Binding this site on the fibronectin-binding protein from Acidisphaera rubrifaciens meant covering a set of beta strands rich in small and nonpolar residues, bordered by charged side chains and loops. A helical minibinder had to exclude water from the greasy surface without leaving polar groups stranded at its edge.

The target sequence was: MLAGLLAGAVPAPAWAEGPGRYDVSGANPGGRGPYKGEAQLSQTGRETWRMTWKIGNETFDGFGVGDAKSFAVTFASGRAQGIALYTAQPDGSYKGVWAGATDPEAGTETLTPAH

The starting binder, 85 residues long, was: MKKKEEELEKRRDEAIAAFDGNFDEDIRDQLDFIKLLLESEDPEERLDALIRLVKYIMRYGKNMSPERRKALEDFLAQLEEKRNQ

Predicted complex (target, then binder):
């Protein structure tokens, strides 16, 4: 009943366009299972970004460089650190590939705009 | 498979030259190549991608805190040590 009431008036989602809140859905490397959470992306300079994630009870903080279509982020939580590369997708999400410092096997992540 | 590896090696060599040549205007192409390396099934290519990403962030992240810069320097040293093994 809810789906049909507003569909005709809502514009199609644009490409992912940088700053905002995102739902996080990802996969840990080595088949260590999925994870979910949320992220906040903000622009701190022309080509610099700050990102924070909340995944379960953990918070990660990141610094990024690039433009809204493609940017790299270093992240840290306690002693854990690593790097991710995000690429804008046609459906308005970001696709991420990431790896940590001690194991270069890559994980994956999708950022979907939150409302 | 071997043709795909030769293509990746060629693109890697081109990206190394471009990155070291101060090609600020081509940042997106550099990240696209690094993404390809990071998604590789070859662990050495993934390690190379991580090293390039850390260097990219250190080079272009001018407003980075001293603490984060130090952490990245340590991270880079660890990654390069692994590459030399």
């Amino acid at each position: 009943m809810l789906a049909g009431l507003l569909a005709g008036a809502v514009p199609a989602p644009a490409w992912a366009e940088g700053p905002g809140r995102y739902d996080v859905s990802g996969a840990n490397p080595g088949g260590r299972g999925p994870y979910k959470g949320e992220a906040q992306l903000s622009q701190t300079g022309r080509e610099t970004w700050r990102m924070t994630w909340k995944i379960g009870n953990e918070t990660f903080d990141g610094f990024g460089v690039g433009d809204a279509k493609s940017f790299a982020v270093t992240f840290a939580s306690g002693r854990a650190q690593g790097i991710a590369l995000y690429t804008a997708q046609p459906d308005g999400s970001y696709k991420g590939v990431w790896a940590g410092a001690t194991d270069p096997e890559a994980g994956t992540e999708t950022l979907t705009p939150a409302h | 498979m071997k043709k795909k590896e030769e293509e990746l090696e060629k693109r890697r060599d081109e990206a190394i030259a471009a990155f070291d040549g101060n090609f600020d205007e081509d940042i997106r192409d550099q990240l696209d190549f690094i993404k390809l390396l990071l998604e590789s099934e070859d662990p050495e290519e993934r390690l190379d991608a991580l090293i390039r990403l850390v260097k990219y962030i250190m080079r272009y992240g001018k407003n980075m805190s001293p603490e984060r810069r130090k952490a990245l320097e340590d991270f880079l040293a660890q990654l390069e040590e692994k590459r030399n093994q």

All structures here were computed, and every shift in binding was a model's judgment of the predicted interface, with nothing measured. A script chose the changes, always in the binder, and each mutant was compared with the parent, the best design up to that point.

With p.Arg28Ser/p.Leu31Met/p.Leu53Arg, predicted affinity decreased sharply. In the parent's second helix, Arg28 formed a salt bridge with target Asp67, and Leu31 lay against target Ser70, Phe71 and Leu85. Leu53, in the third helix, met target Ile83. The mutant could not be placed reliably. Losing a charge pair and putting a charge on nonpolar surface were both plausible costs, but the changes could not be separated.

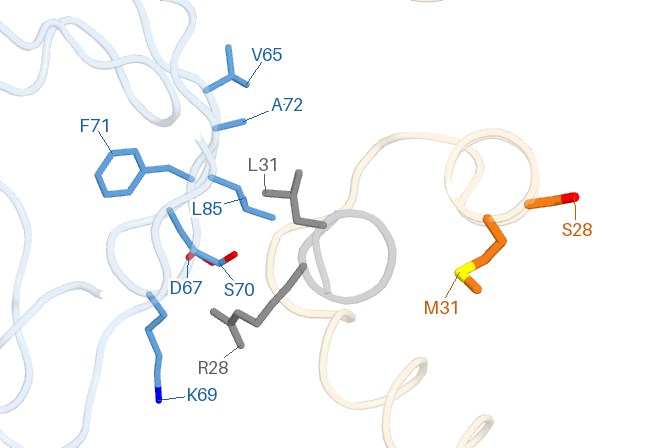
The changes p.Leu31Met and p.Arg28Ser, overlaid on the parent's pose near target Asp67, Ser70 and Leu85, with old side chains gray, new ones orange and target residues blue. Here and below, any dashes link polar atoms that lie close in one sampled model; only those that persist from model to model count as bonds in the text.

The p.Ile57Met mutant scored below the parent in predicted binding. From the third helix, Ile57 had nestled among target Phe63, Val65, Ala72, Val73, Thr74 and Ile83. Methionine gave no dependable pose. It is also nonpolar, so the likely difficulty was shape, with a long, flexible chain replacing a compact, branched one.

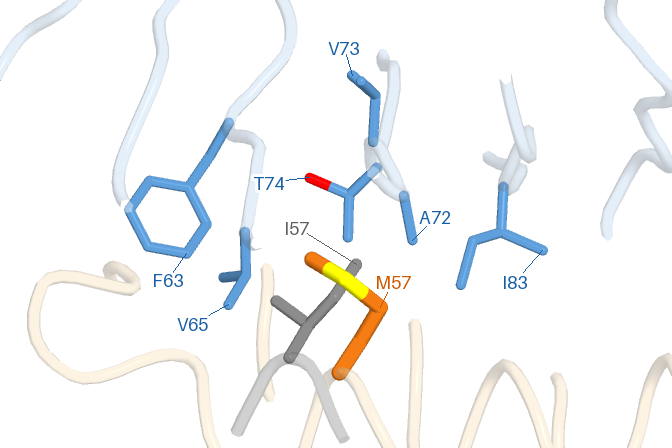
The change p.Ile57Met, with target Phe63, Val65, Ala72, Thr74 and Ile83.

Computed binding went down with p.Met64Phe. Binder Met64, in the loop after the third helix, had rested on target Phe63. A second aromatic ring might have stacked there, but the model found no convincing arrangement, perhaps because a rigid ring could not adapt as methionine did.

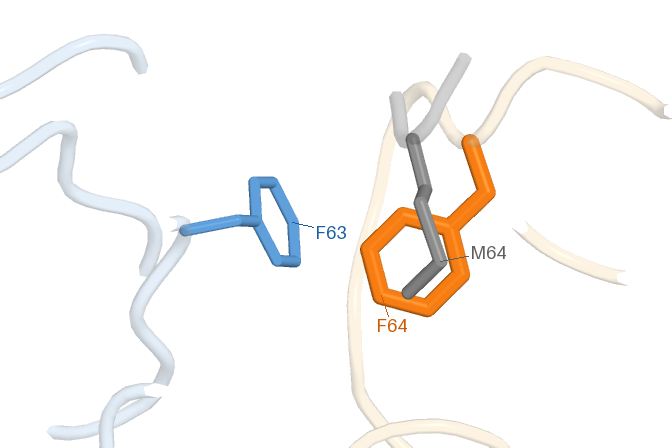
The change p.Met64Phe, superimposed on the parent's pose beside target Phe63.

For p.Leu31Ile/p.Leu38Phe/p.Tyr56Phe, predicted affinity decreased. Besides altering Leu31, this enlarged binder Leu38, which met target Val97 from the second helix, and removed the hydroxyl of binder Tyr56, which lay on target Val65 and Ala72 from the third. The resulting pose was uncertain, and no single change could be blamed.

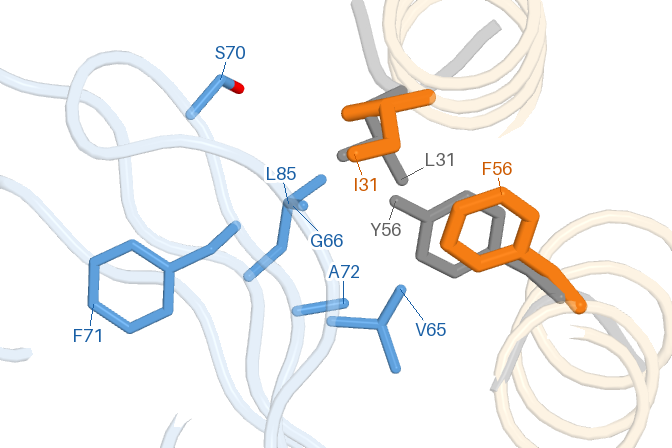
The changes p.Leu31Ile and p.Tyr56Phe, with target Val65, Ser70, Ala72 and Leu85.

Next, p.Met64Leu scored below the parent in modelled binding. Leucine kept nonpolar character at the position facing target Phe63, yet left the complex poorly defined. Together with the phenylalanine result, this suggested that methionine's reach or flexibility mattered.

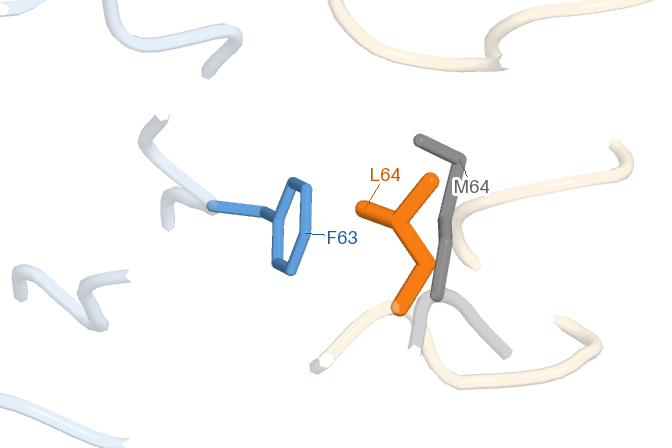
The change p.Met64Leu, overlaid on the parent's pose next to target Phe63.

Under p.Asn63Asp/p.Phe75Ile/p.Lys82Asn, computed binding went down. The binder's loop residue Asn63 had only grazed target Phe63. In the fourth helix, Phe75 had covered target Gln81, Gly82 and Ala101, while Lys82 hydrogen-bonded to the backbone of that alanine. No trustworthy pose emerged. The shorter replacements may have fallen short of these partners, though the added negative charge could also have contributed.

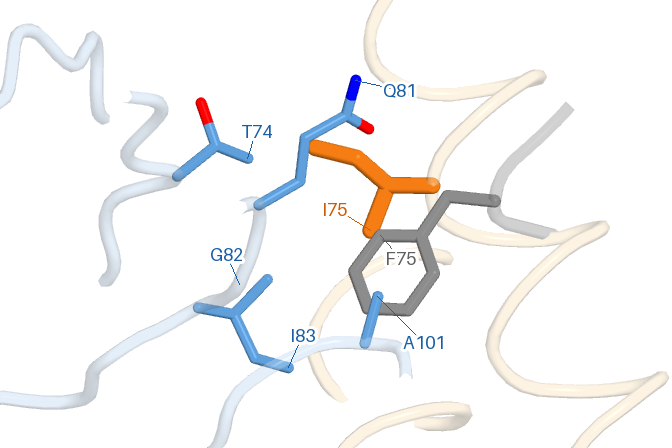
The change p.Phe75Ile, with target Gln81, Gly82 and Ala101.

On its own, p.Leu31Ile decreased predicted affinity. The parent's contacts with target Ser70, Phe71 and Leu85 gave way to an unresolved pose. Isoleucine matches leucine in size but branches nearer the backbone, so this spot probably depended on shape. This change could thus have accounted for the decline of the earlier mutant containing it.

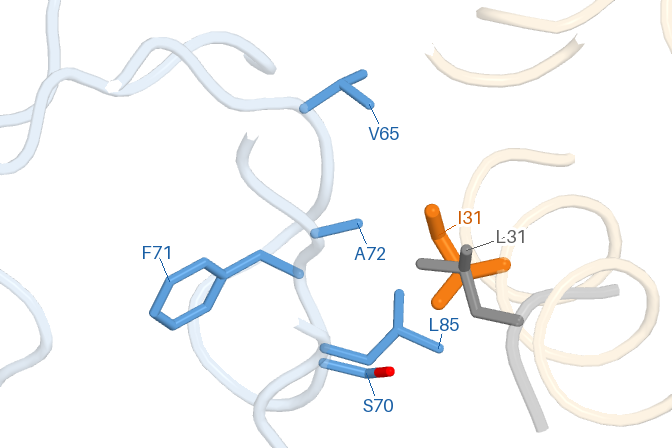
The change p.Leu31Ile, with target Ser70, Phe71 and Leu85.

With p.Ile27Lys, predicted affinity increased greatly, and the mutant became the parent. Ile27, in the binder's second helix, had scarcely reached Glu47 in a target loop, whereas lysine formed a salt bridge with it. Elsewhere, target Ala72 exchanged contact with binder Tyr56 for contact with Leu53. Giving the acid a complementary partner in place of a hydrocarbon was the likeliest source of the gain.

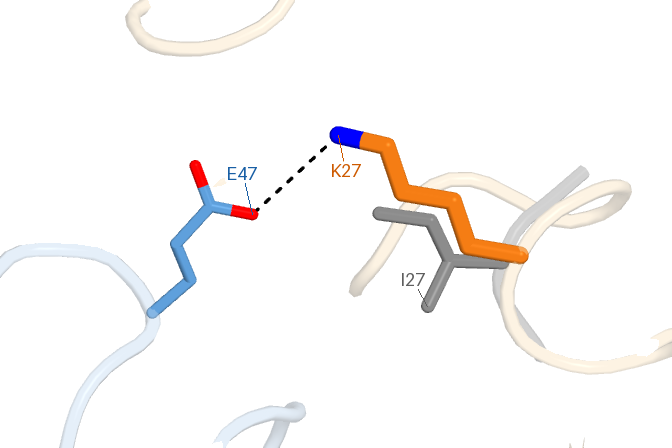
The change p.Ile27Lys, with target Glu47.

The p.Met64Arg mutant scored far below the new parent in predicted binding. Methionine's contact with target Phe63 was replaced by no credible pose. Arginine is long and flexible too, but charged, so this position seemed to need both methionine's shape and its nonpolar character.

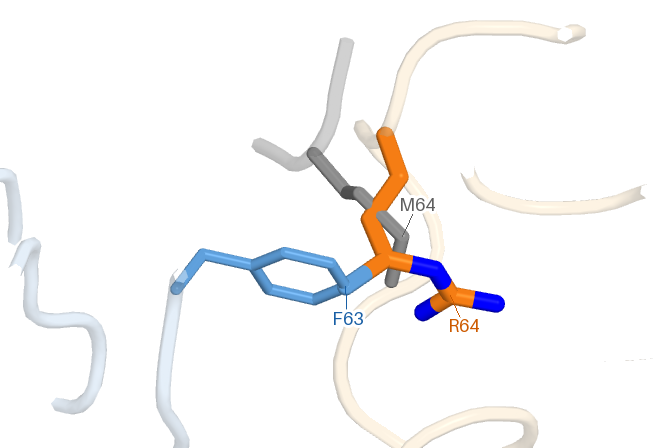
The change p.Met64Arg, with target Phe63.

After p.Phe75Trp, computed binding stayed about level, and the parent was kept. The larger ring still covered target Gly82 and Ala101, and traded Gln81 for Ile83. Meanwhile binder Val54 lost target Ile83, binder Ile57 lost target Val65, and binder Lys27 added packing against target Glu47. The extra bulk apparently redistributed contact without a net benefit.

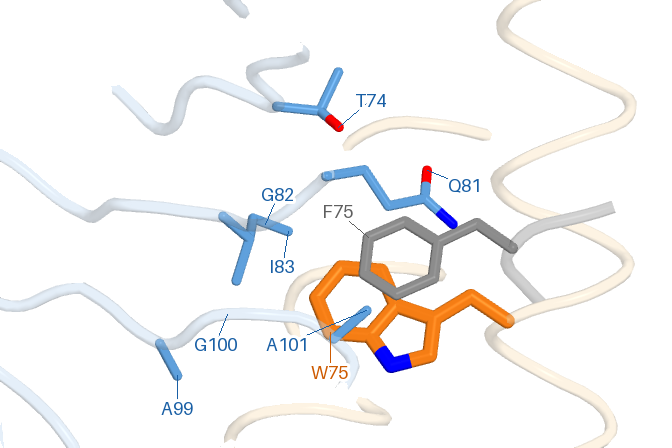
The change p.Phe75Trp, with target Gln81, Gly82, Ile83 and Ala101.

Computed binding went up with p.Asn63Gly, which was carried forward. In the parent, binder Asn63 had come to touch and hydrogen-bond to target Thr48. Glycine gave that up and merely brushed target Phe63. However, binder Leu38 and Leu53 gained target Leu85, and binder Lys35 gained target Thr87, while binder Glu39 and Ile57 lost target Val97 and Val65, respectively. The local contacts did not explain the gain; glycine's backbone freedom may have let the helices settle better.

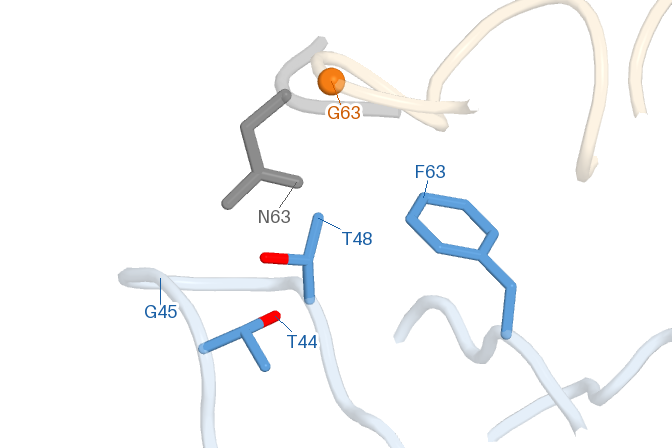
The change p.Asn63Gly, with target Thr48 and Phe63.

Predicted affinity decreased for p.Lys35Arg/p.Leu50Arg/p.Ala71Thr. In the binder's second helix, Arg35 kept lysine's contact with target Leu85 but not Thr87. In the third, Leu50 had lain on target Ala99 and Pro104, whereas arginine met Ile83 and Ala99 and hydrogen-bonded to the Asp103 backbone. In the fourth, Thr71 lost alanine's backbone hydrogen bond to target Gln81. Binder Arg28 also came close to the like-charged target Lys69, and binder Leu53, Tyr56 and Ile57 each shed some packing, leaving several possible causes.

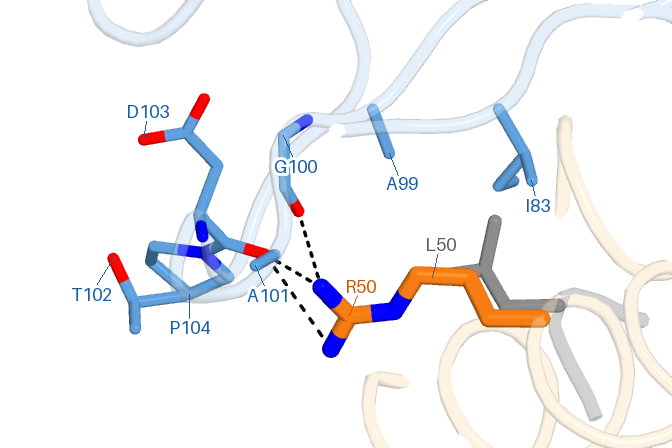
The change p.Leu50Arg, with target Ile83, Ala99, Asp103 and Pro104.

Taken alone, p.Leu50Arg scored below the parent in modelled binding. Arginine again exchanged target Pro104 for Ile83 and kept Ala99, now hydrogen-bonding to the backbone of target Gly100 and Asp103. Binder Ile57 lost target Ile83. In this setting, the new bonds apparently did not repay the cost of drawing a charged group out of water.

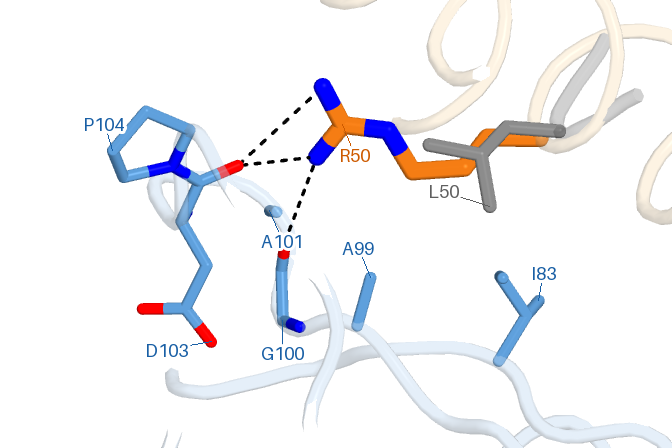
The change p.Leu50Arg, with target Ile83, Ala99, Gly100 and Asp103.

With p.Leu31Asn, computed binding went down steeply. Binder Leu31 had been seated on target Ser70 and Leu85, and the asparagine mutant had no well-defined position. An amide of similar size offers little to a leucine side chain. Alongside the isoleucine result, this implied a need for both leucine's outline and its hydrophobicity.

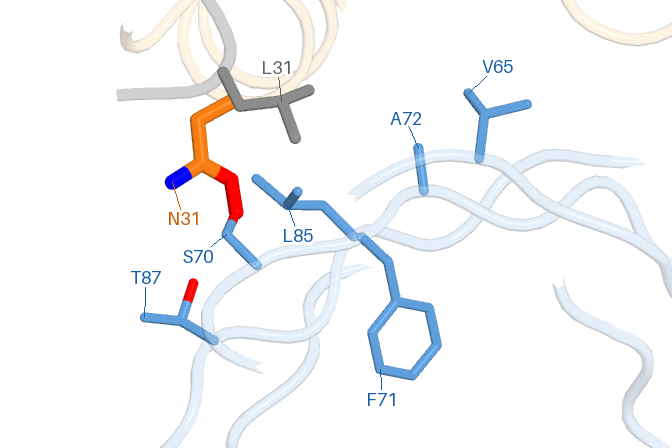
The change p.Leu31Asn, with target Ser70 and Leu85.

For p.Leu38Phe/p.Leu50Arg/p.Tyr56Phe, predicted affinity increased, and this mutant replaced the parent. Binder Phe38 kept target Val97 and reached Ala106 in place of Leu85. Binder Arg50 stayed on target Ala99 and hydrogen-bonded to the backbone of Asp103 and Pro104, this time without lying on Ile83. Binder Phe56 retained tyrosine's contact with target Val65. Elsewhere, binder Phe75 gained target Gly100 and binder Arg28 gained target Lys69, while binder Lys35 lost target Leu85 and binder Ile57 lost target Phe63 and Ile83. Since Arg50 alone had been unfavorable, the phenylalanines may have outweighed it or helped it sit differently. Neither was tested singly, so the credit belonged to the combination.

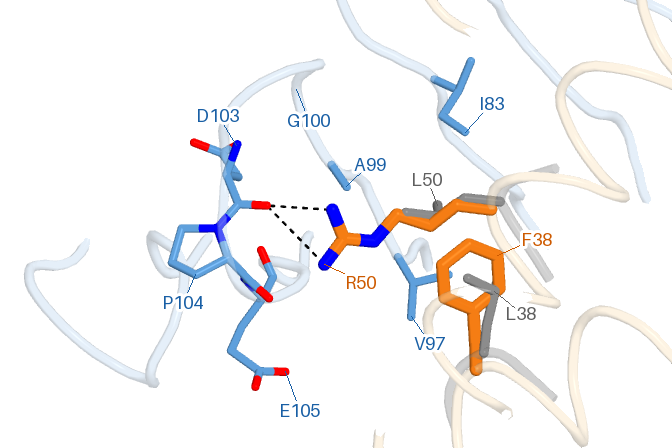
The changes p.Leu50Arg and p.Leu38Phe, with target Val97, Ala99, Asp103 and Pro104.

The p.Leu53Glu mutant scored far below the parent in predicted binding. By then, binder Leu53 lay over target Ala72, Ile83, Ala84 and Leu85. Glutamate yielded no reliable complex, probably because this patch offered nothing to compensate a buried charge. The earlier mutant containing Arg53 fitted that reading, although it carried other changes.

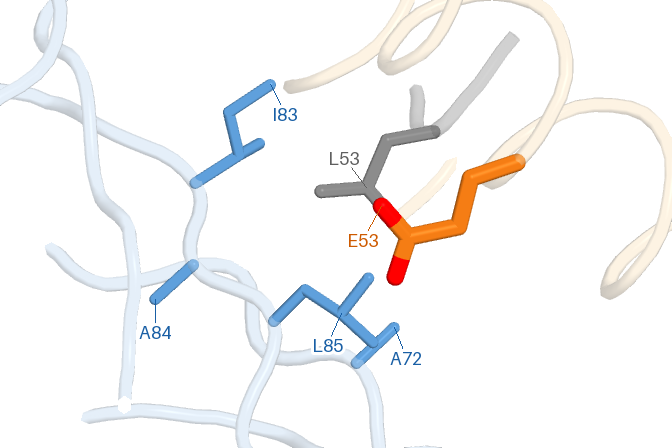
The change p.Leu53Glu, superimposed on the parent's pose by target Ala72, Ile83, Ala84 and Leu85.

The best design overall carried p.Ile27Lys/p.Leu38Phe/p.Leu50Arg/p.Tyr56Phe/p.Asn63Gly. It had a confidently modelled interface and scored far above the starting binder in predicted affinity.

Its sequence was: MKKKEEELEKRRDEAIAAFDGNFDEDKRDQLDFIKLLFESEDPEERLDARIRLVKFIMRYGKGMSPERRKALEDFLAQLEEKRNQ

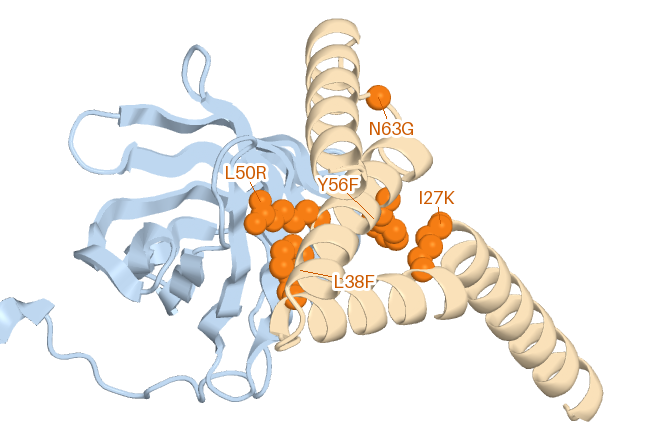
The whole final complex, with the target pale blue, the binder pale orange and side chains that differ from the start as orange spheres.

For this target, the predictions favored well-fitted nonpolar side chains over the strands: binder Leu31 on target Ser70 and Leu85, Leu53 on the patch around target Ile83, Ile57 on target Ala72 through Thr74, and Met64 on target Phe63. At binder position 75, phenylalanine and tryptophan served about equally over target Gly82 and Ala101.

At the edge, they favored positive charges facing target acids, most clearly binder Lys27 opposite Glu47. Binder Arg28 and Arg68 also paired with target Asp67 and Asp61, though their contributions were never isolated. Glycine was preferred to asparagine at binder position 63, and binder Phe38, Arg50 and Phe56 were supported only as a set.

The things to avoid, by these predictions, were polar or charged side chains at binder positions 31, 53 and 64, arginine introduced alone at 50, and even conservative nonpolar swaps at 31, 57 and 64, where shape appeared to matter as well as hydrophobicity.